A nanobody against RlpA, mutation by mutation

The starting design was a 118-residue nanobody set against a loop-rich surface of RlpA, a probable endolytic peptidoglycan transglycosylase from the Bacteroidota/Chlorobiota group. Nothing was measured here: every structure and outcome was computed.

Target sequence: MESYSYFPKSFTGKASYYGDQFESRRTANGEIFQQRKLTAAHRDLPFGTMLKVRNLKNQKEVIVRVNDRGPFVAGRVLDLSRSAAEQIGMLRDGVADVEIEILGQE

Starting nanobody: QVQLQESGGGLVQAGGSLRLSCAGSGRLSNFRVVAWFRQAPGKEREFVSSIEMSDGSPVYRDSVKGRFTIARDNAANAVYLQMNSLKPEDTAVYYCAAGYNGTTLDYWGQGTQVTVSS

In silico complex, binder last:
């Protein structure tokens, strides 16, 4: 089993979401960031990776596509667009404990 | 405005150690995050390590964990990357980067070459 040695199929950590100052800035994969799209930043996962993100507090889920790099702080594993964060009910909290399942490439 | 400058690169034998330093023209402690990246020829630039400047909390890529240590020294206005047990695959140009939030790194140095020979 060689192709799975880079990342486990699921992992946990804290997610946050992008502030509005990032709207329309270019992401690391060259796209224009839009809060209304279901996208995420991860330090290492290939661009185009599809993730199921589950908020452990309320069990709500969203599927996002990795199009950016980051976050770069300890304990934080994912930054979500605002729309993705809203779908898992984390806007008021700002940060959520999540389980992240790698679904594949888009 | 703030300019970052890396130093401490060089040629070292496998198993050896190097310490990289990142200095800034302004106070590094004003940043939220300072990070190290590296890029080998023909490869994408990859994250190596970062440190949260408020409390010194580090993050490491898995392949360097246990071998590399990131540390801040606010009095010296520097961030260091101590690289031990170096391997030929650590050969790359190493870049210091910094940002005012945990999401983006808008300030980058010019890079310092690290070459690990077998």
């Amino acid at each position: 089993m060689e192709s799975y040695s880079y990342f486990p199929k699921s992992f946990t950590g804290k997610a946050s979401y992008y502030g509005d100052q990032f709207e329309s800035r270019r992401t690391a994969n060259g796209e224009i960031f839009q809060q209304r799209k279901l996208t995420a930043a991860h330090r290492d996962l290939p661009f185009g990776t599809m993730l199921k993100v589950r908020n452990l507090k309320n069990q709500k889920e969203v599927i996002v596509r990795v199009n950016d790099r980051g976050p770069f702080v300890a304990g934080r594993v994912l930054d979500l667009s605002r729309s993705a964060a809203e779908q898992i009910g984390m806007l008021r909290d700002g940060v959520a404990d999540v389980e992240i399942e790698i679904l594949g490439q888009e | 405005q703030v300019q970052l400058q890396e130093s401490g690169g060089g040629l070292v034998q496998a198993g050896g150690s190097l310490r990289l330093s990142c200095a800034g023209s302004g106070r590094l402690s004003n940043f939220r995050v300072v990070a190290w990246f590296r890029q080998a020829p023909g490869k994408e630039r990859e994250f190596v390590s970062s440190i949260e400047m408020s409390d010194g909390s580090p993050v490491y890529r898995d392949s360097v964990k246990g071998r590399f240590t990131i540390a801040r020294d606010n009095a010296a206005n520097a961030v260091y990357l101590q690289m031990n047990s170096l391997k030929p695959e650590d050969t790359a140009v190493y870049y210091c980067a910094a940002g005012y939030n945990g999401t983006t790194l808008d300030y980058w140095g010019q890079g310092t070459q690290v070459t690990v020979s077998s």

Numbering runs sequentially along each chain, not by an antibody scheme. The binder's Val33, Phe37, Phe47, Ser50 and Leu105 gathered around target Phe72, whose backbone made hydrogen bonds with binder Ser50 and Gly102. Binder Val59 lay against target Arg43, Val73 and Ala74, and binder Arg61 formed a salt bridge with target Asp44. The CDR3 loop reached the target's Tyr18, Phe22 and Asp79. Each mutant was built on the best design so far, the incumbent, and compared with it.

Per the model, T103S with L105M probably raised affinity. In CDR3, Ser103 kept the hydrogen bond to target Asp79 but gave up threonine's packing against Tyr18 and Phe22. Met105, like the leucine, rested on target Phe72. Its flexible chain may have fitted the ring better, though neither mutation was tested alone. Both were kept.

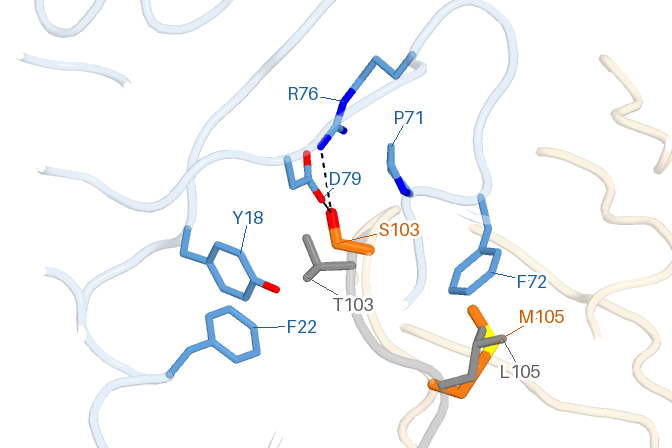
T103S and L105M near target Tyr18, Phe22, Phe72 and Asp79, with old side chains gray, new ones orange and target residues blue. These views use one predicted model apiece and draw its polar contacts as dashes; the description keeps to bonds found in a majority of the models.

For P58W with S103Y, the predicted call was reduced binding. Position 58 in CDR2 only grazed target Ala74 with either residue. Tyr103 leaned on target Phe22 and Asp79 but lost the hydrogen bond to the latter, and binder Ser50 stopped packing against Phe72. Those losses may have outweighed the added contact, and the pair was dropped.

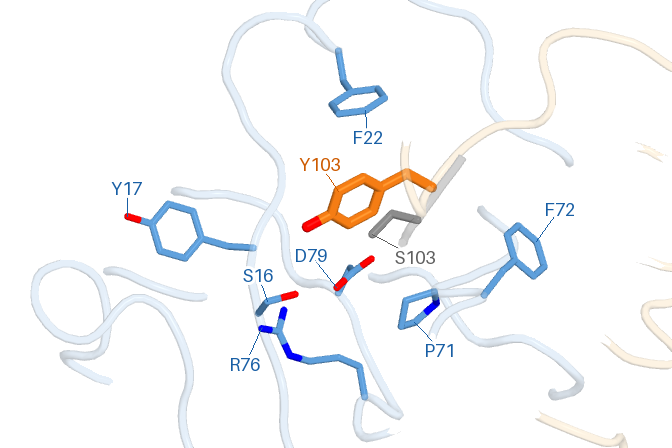
S103Y beside target Tyr17, Phe22, Phe72 and Asp79.

When G102S was applied, predicted binding went up. Serine preserved glycine's backbone hydrogen bond with target Phe72 and added contact with Val73. A small side chain apparently filled spare room without upsetting the backbone pairing. Ser102 joined the incumbent.

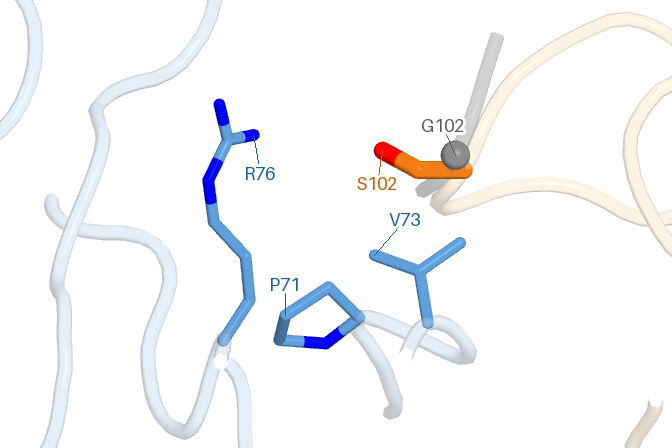
G102S beside target Pro71, Val73 and Arg76.

With S102G and T104S introduced, the computed verdict was impaired binding. Returning to glycine removed the contact with target Val73, while Ser104 still met target Phe22 as threonine had. The result fitted the earlier preference for serine at 102, although the smaller residue at 104 may also have mattered. Neither was kept.

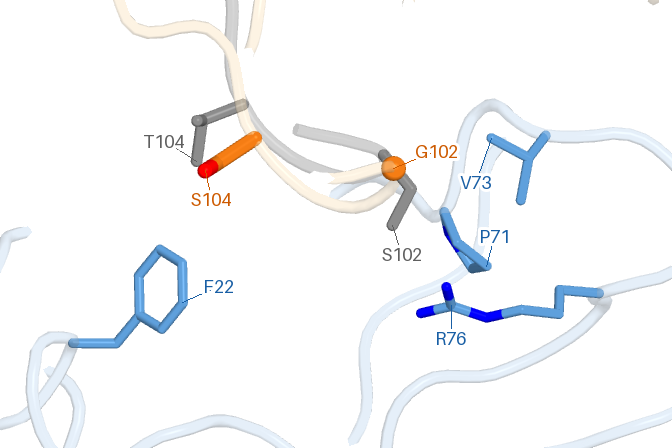
S102G and T104S with target Phe22, Pro71, Val73 and Arg76.

Following S103D, the modelled complex showed weaker binding. Serine's hydrogen bond to target Asp79 gave way to two negative charges close together. Repulsion was the likely cost, and Ser103 stayed.

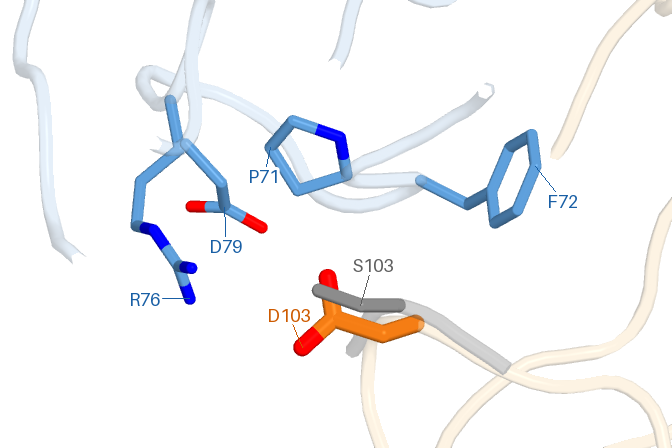
S103D near target Arg76 and Asp79.

Compared with the incumbent, V33W with S50F produced far looser predicted binding. Val33 in CDR1 had only brushed target Phe72 and Val73, but Ser50 in CDR2 had both touched Phe72 and hydrogen-bonded to its backbone. The mutant could not be placed reliably, so its contacts were unknown. Two large rings may have crowded the space for Phe72, and both were discarded.

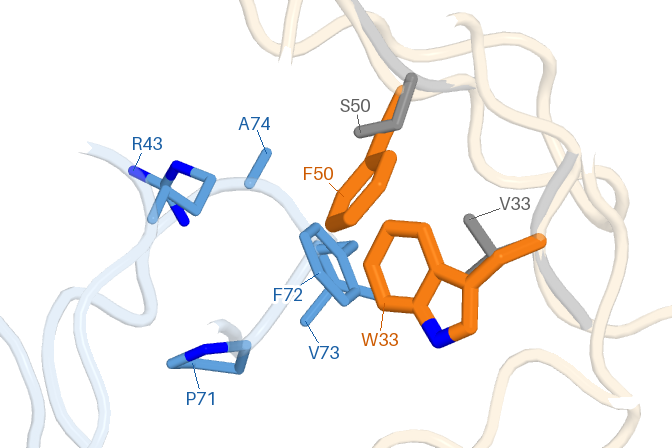
V33W and S50F laid onto the earlier design's pose, near target Arg43, Phe72 and Val73.

According to the model, R32M probably lowered affinity. Arg32 in CDR1 had made only glancing contact with target Val73, and methionine found no lasting partner. The contacts did not explain the loss, and the arginine remained.

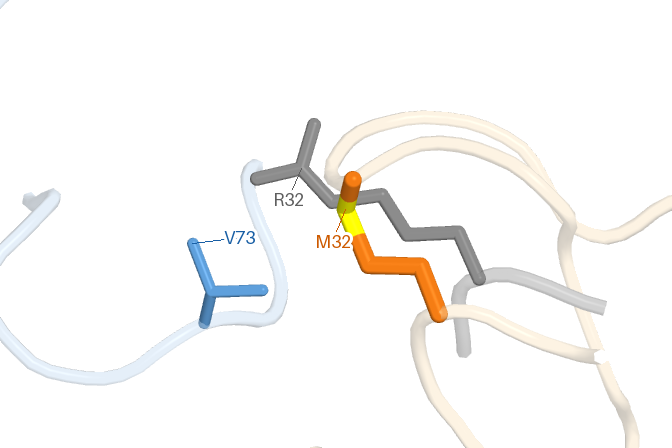
R32M beside target Val73.

The prediction for E52Y was sharply reduced binding. Glu52 in CDR2 had rested against target Val73, whereas the tyrosine mutant had no trustworthy pose. A rigid ring may not have fitted where the flexible glutamate did. The incumbent stood.

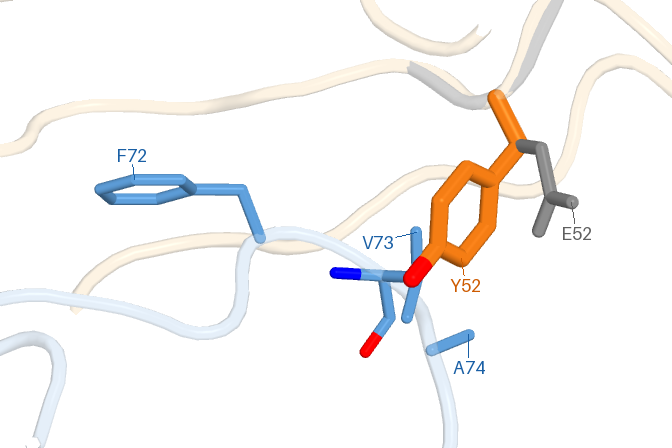
E52Y laid onto the earlier design's pose, with target Phe72, Val73 and Ala74.

When Y100R and S102G were applied, modelled binding went down. Neither residue at CDR3 position 100 held a steady target contact, and glycine again lost the packing against Val73. Binder Val33 gained contact with target Phe72, and binder Ser103 a hydrogen bond to target Arg76, but these seemingly did not compensate. The pair was set aside.

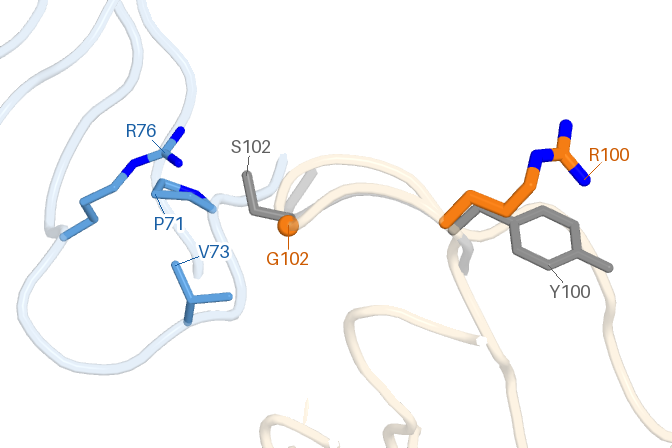
Y100R and S102G with target Pro71, Val73 and Arg76.

With S50T and N101L introduced, the predicted verdict was severe impairment. Ser50 had held target Phe72 through packing and a hydrogen bond, while Asn101 in CDR3 had scarcely reached target Phe22. No dependable pose emerged, and the mutant was dropped. Even an extra methyl group at 50 may have been too much, though the leucine could also have been responsible.

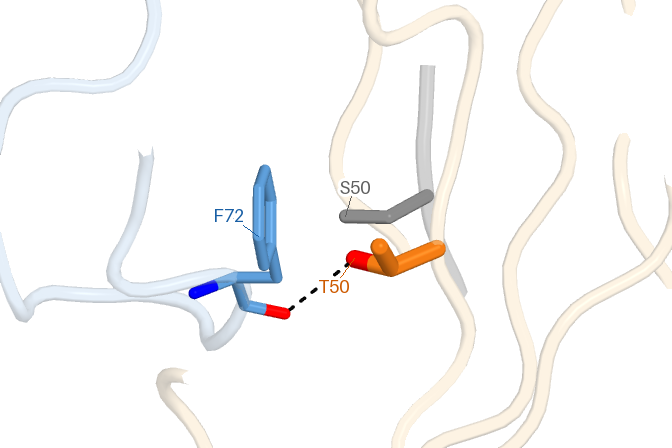
S50T beside target Phe72.

Following T104M, the complex showed improved predicted binding. Threonine had packed only against target Phe22, but methionine reached Tyr18, Phe22, Arg25 and Phe33, its long nonpolar chain plausibly suiting this largely aromatic patch. The pose shifted too: binder Val33 settled against target Phe72, binder Asn101 met target Phe22, and binder Asp106 formed a salt bridge with target Arg25. Met104 was carried forward.

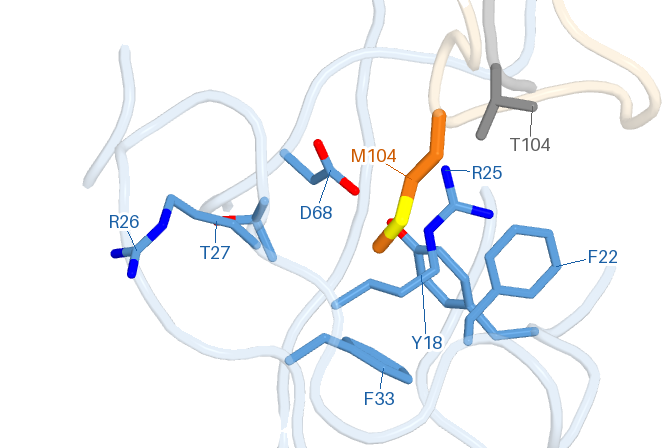
T104M among target Tyr18, Phe22, Arg25 and Phe33.

Against the incumbent, S57A with S103T produced tighter computed binding. Position 57 in CDR2 merely skimmed target Ala74 before and after. Thr103 kept the hydrogen bond to target Asp79 and picked up Tyr18, which binder Met104 let go. The restored methyl group may have helped in the shifted pose, but its effect was not isolated. Both mutations were kept.

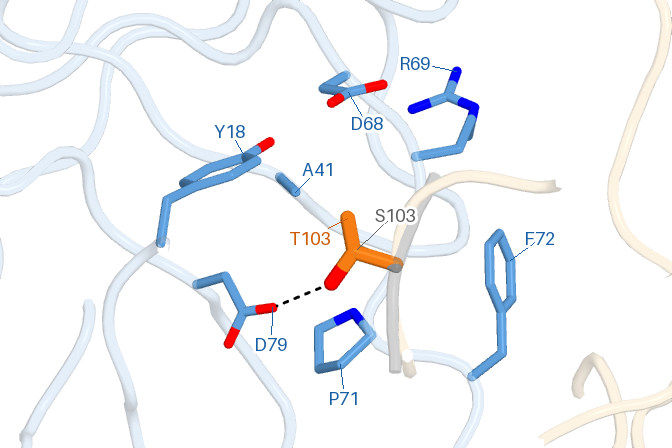
S103T near target Tyr18, Phe72 and Asp79.

Per the model, M105Y probably lowered affinity a great deal. Met105 had lain against target Phe72, and with tyrosine there the binder could not be positioned with confidence. Leucine and methionine had both been accommodated, suggesting that the site suited an aliphatic chain better than a broad, polar-tipped ring. Met105 stayed.

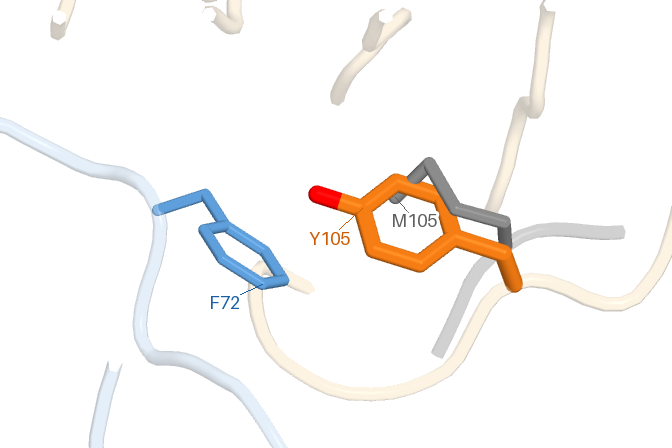
M105Y beside target Phe72.

For V59I with T103Y, the predicted call was much weaker binding. Ile59 in CDR2 retained target Arg43, Val73 and Ala74 and added Phe72. Tyr103 packed against target Tyr18, Phe22 and Asp79, trading the Asp79 hydrogen bond for one to the backbone of Gly19. Meanwhile binder Ser50 lost its packing with target Phe72, and binder Met104 with target Thr27. The added bulk may have strained the fit, and neither mutation was kept.

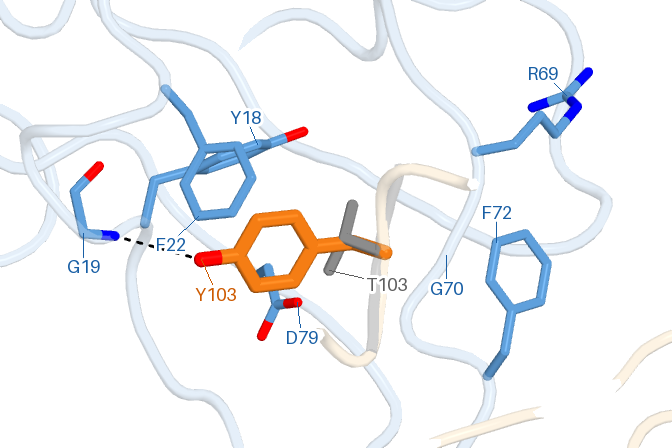
T103Y among target Tyr18, Gly19, Phe22 and Asp79.

When S102G and M104S were applied, predicted binding fell steeply. Glycine gave up target Val73 and a hydrogen bond that Ser102 had by then formed with target Arg76. Where Met104 had covered target Phe22, Arg25, Thr27 and Phe33, serine only brushed Phe22 and Phe72. Binder Thr103 gained contact with Phe22, but Asn101 lost it, and the Asp106 salt bridge disappeared. Trimming both side chains probably loosened CDR3's hold, and the incumbent stood.

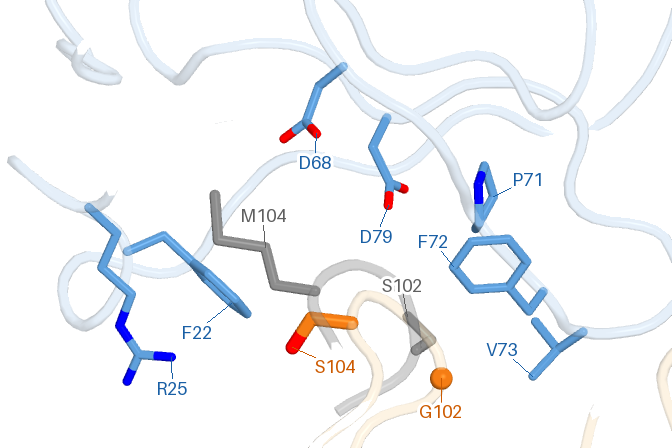
S102G and M104S with target Phe22, Arg25, Phe72 and Val73.

With S54K and T103F introduced, the computed verdict was improved binding. Position 54 in CDR2 had no steady target contact either way. Phe103 surrendered the hydrogen bond to target Asp79 but lay against Tyr17, Tyr18, Phe22 and Asp79. Binder Met104 exchanged target Thr27 for Tyr18, and the backbone of binder Met105 gained a hydrogen bond to target Arg25. Lacking tyrosine's hydroxyl may have let this ring sit more comfortably, although every aromatic at 103 came with a second mutation. Both changes were kept.

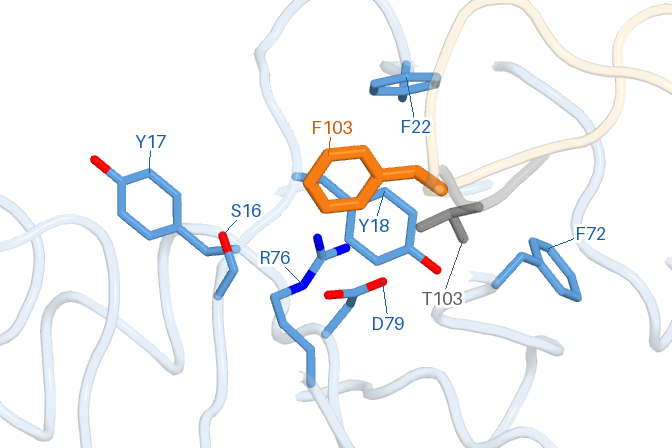
T103F among target Tyr17, Tyr18, Phe22 and Asp79.

That mutant was the best overall, with a confidently modelled interface and far better predicted binding than the start. It carried S54K, S57A, G102S, T103F, T104M and L105M.

Final nanobody: QVQLQESGGGLVQAGGSLRLSCAGSGRLSNFRVVAWFRQAPGKEREFVSSIEMKDGAPVYRDSVKGRFTIARDNAANAVYLQMNSLKPEDTAVYYCAAGYNSFMMDYWGQGTQVTVSS

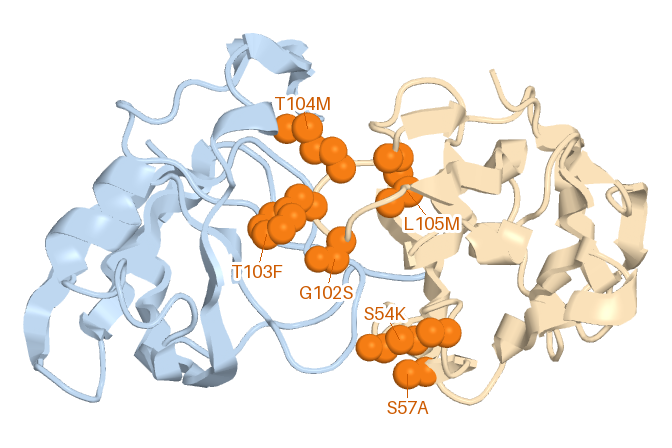
The whole final complex, with the target pale blue, the binder pale orange and side chains that differ from the start as orange spheres.

The predictions favored a binder that held two parts of RlpA. Around target Phe72 and Val73, they favored small serines at binder positions 50 and 102, each hydrogen-bonded to the target backbone, and an aliphatic chain such as methionine at 105. Binder Val33, Phe37, Phe47, Glu52 and Val59 supplied further packing, and Arg61 a salt bridge. At the aromatic patch around target Tyr18 and Phe22, they favored nonpolar bulk: methionine at 104 and, less certainly, phenylalanine at 103, with binder Asp106 paired to target Arg25.

They disfavored glycine at 102, a negative charge at 103, methionine in place of Arg32, and tyrosine at 52 or 105. On the weaker evidence of paired mutations, they also argued against tyrosine at 103, serine at 104, and larger residues at 33 or 50.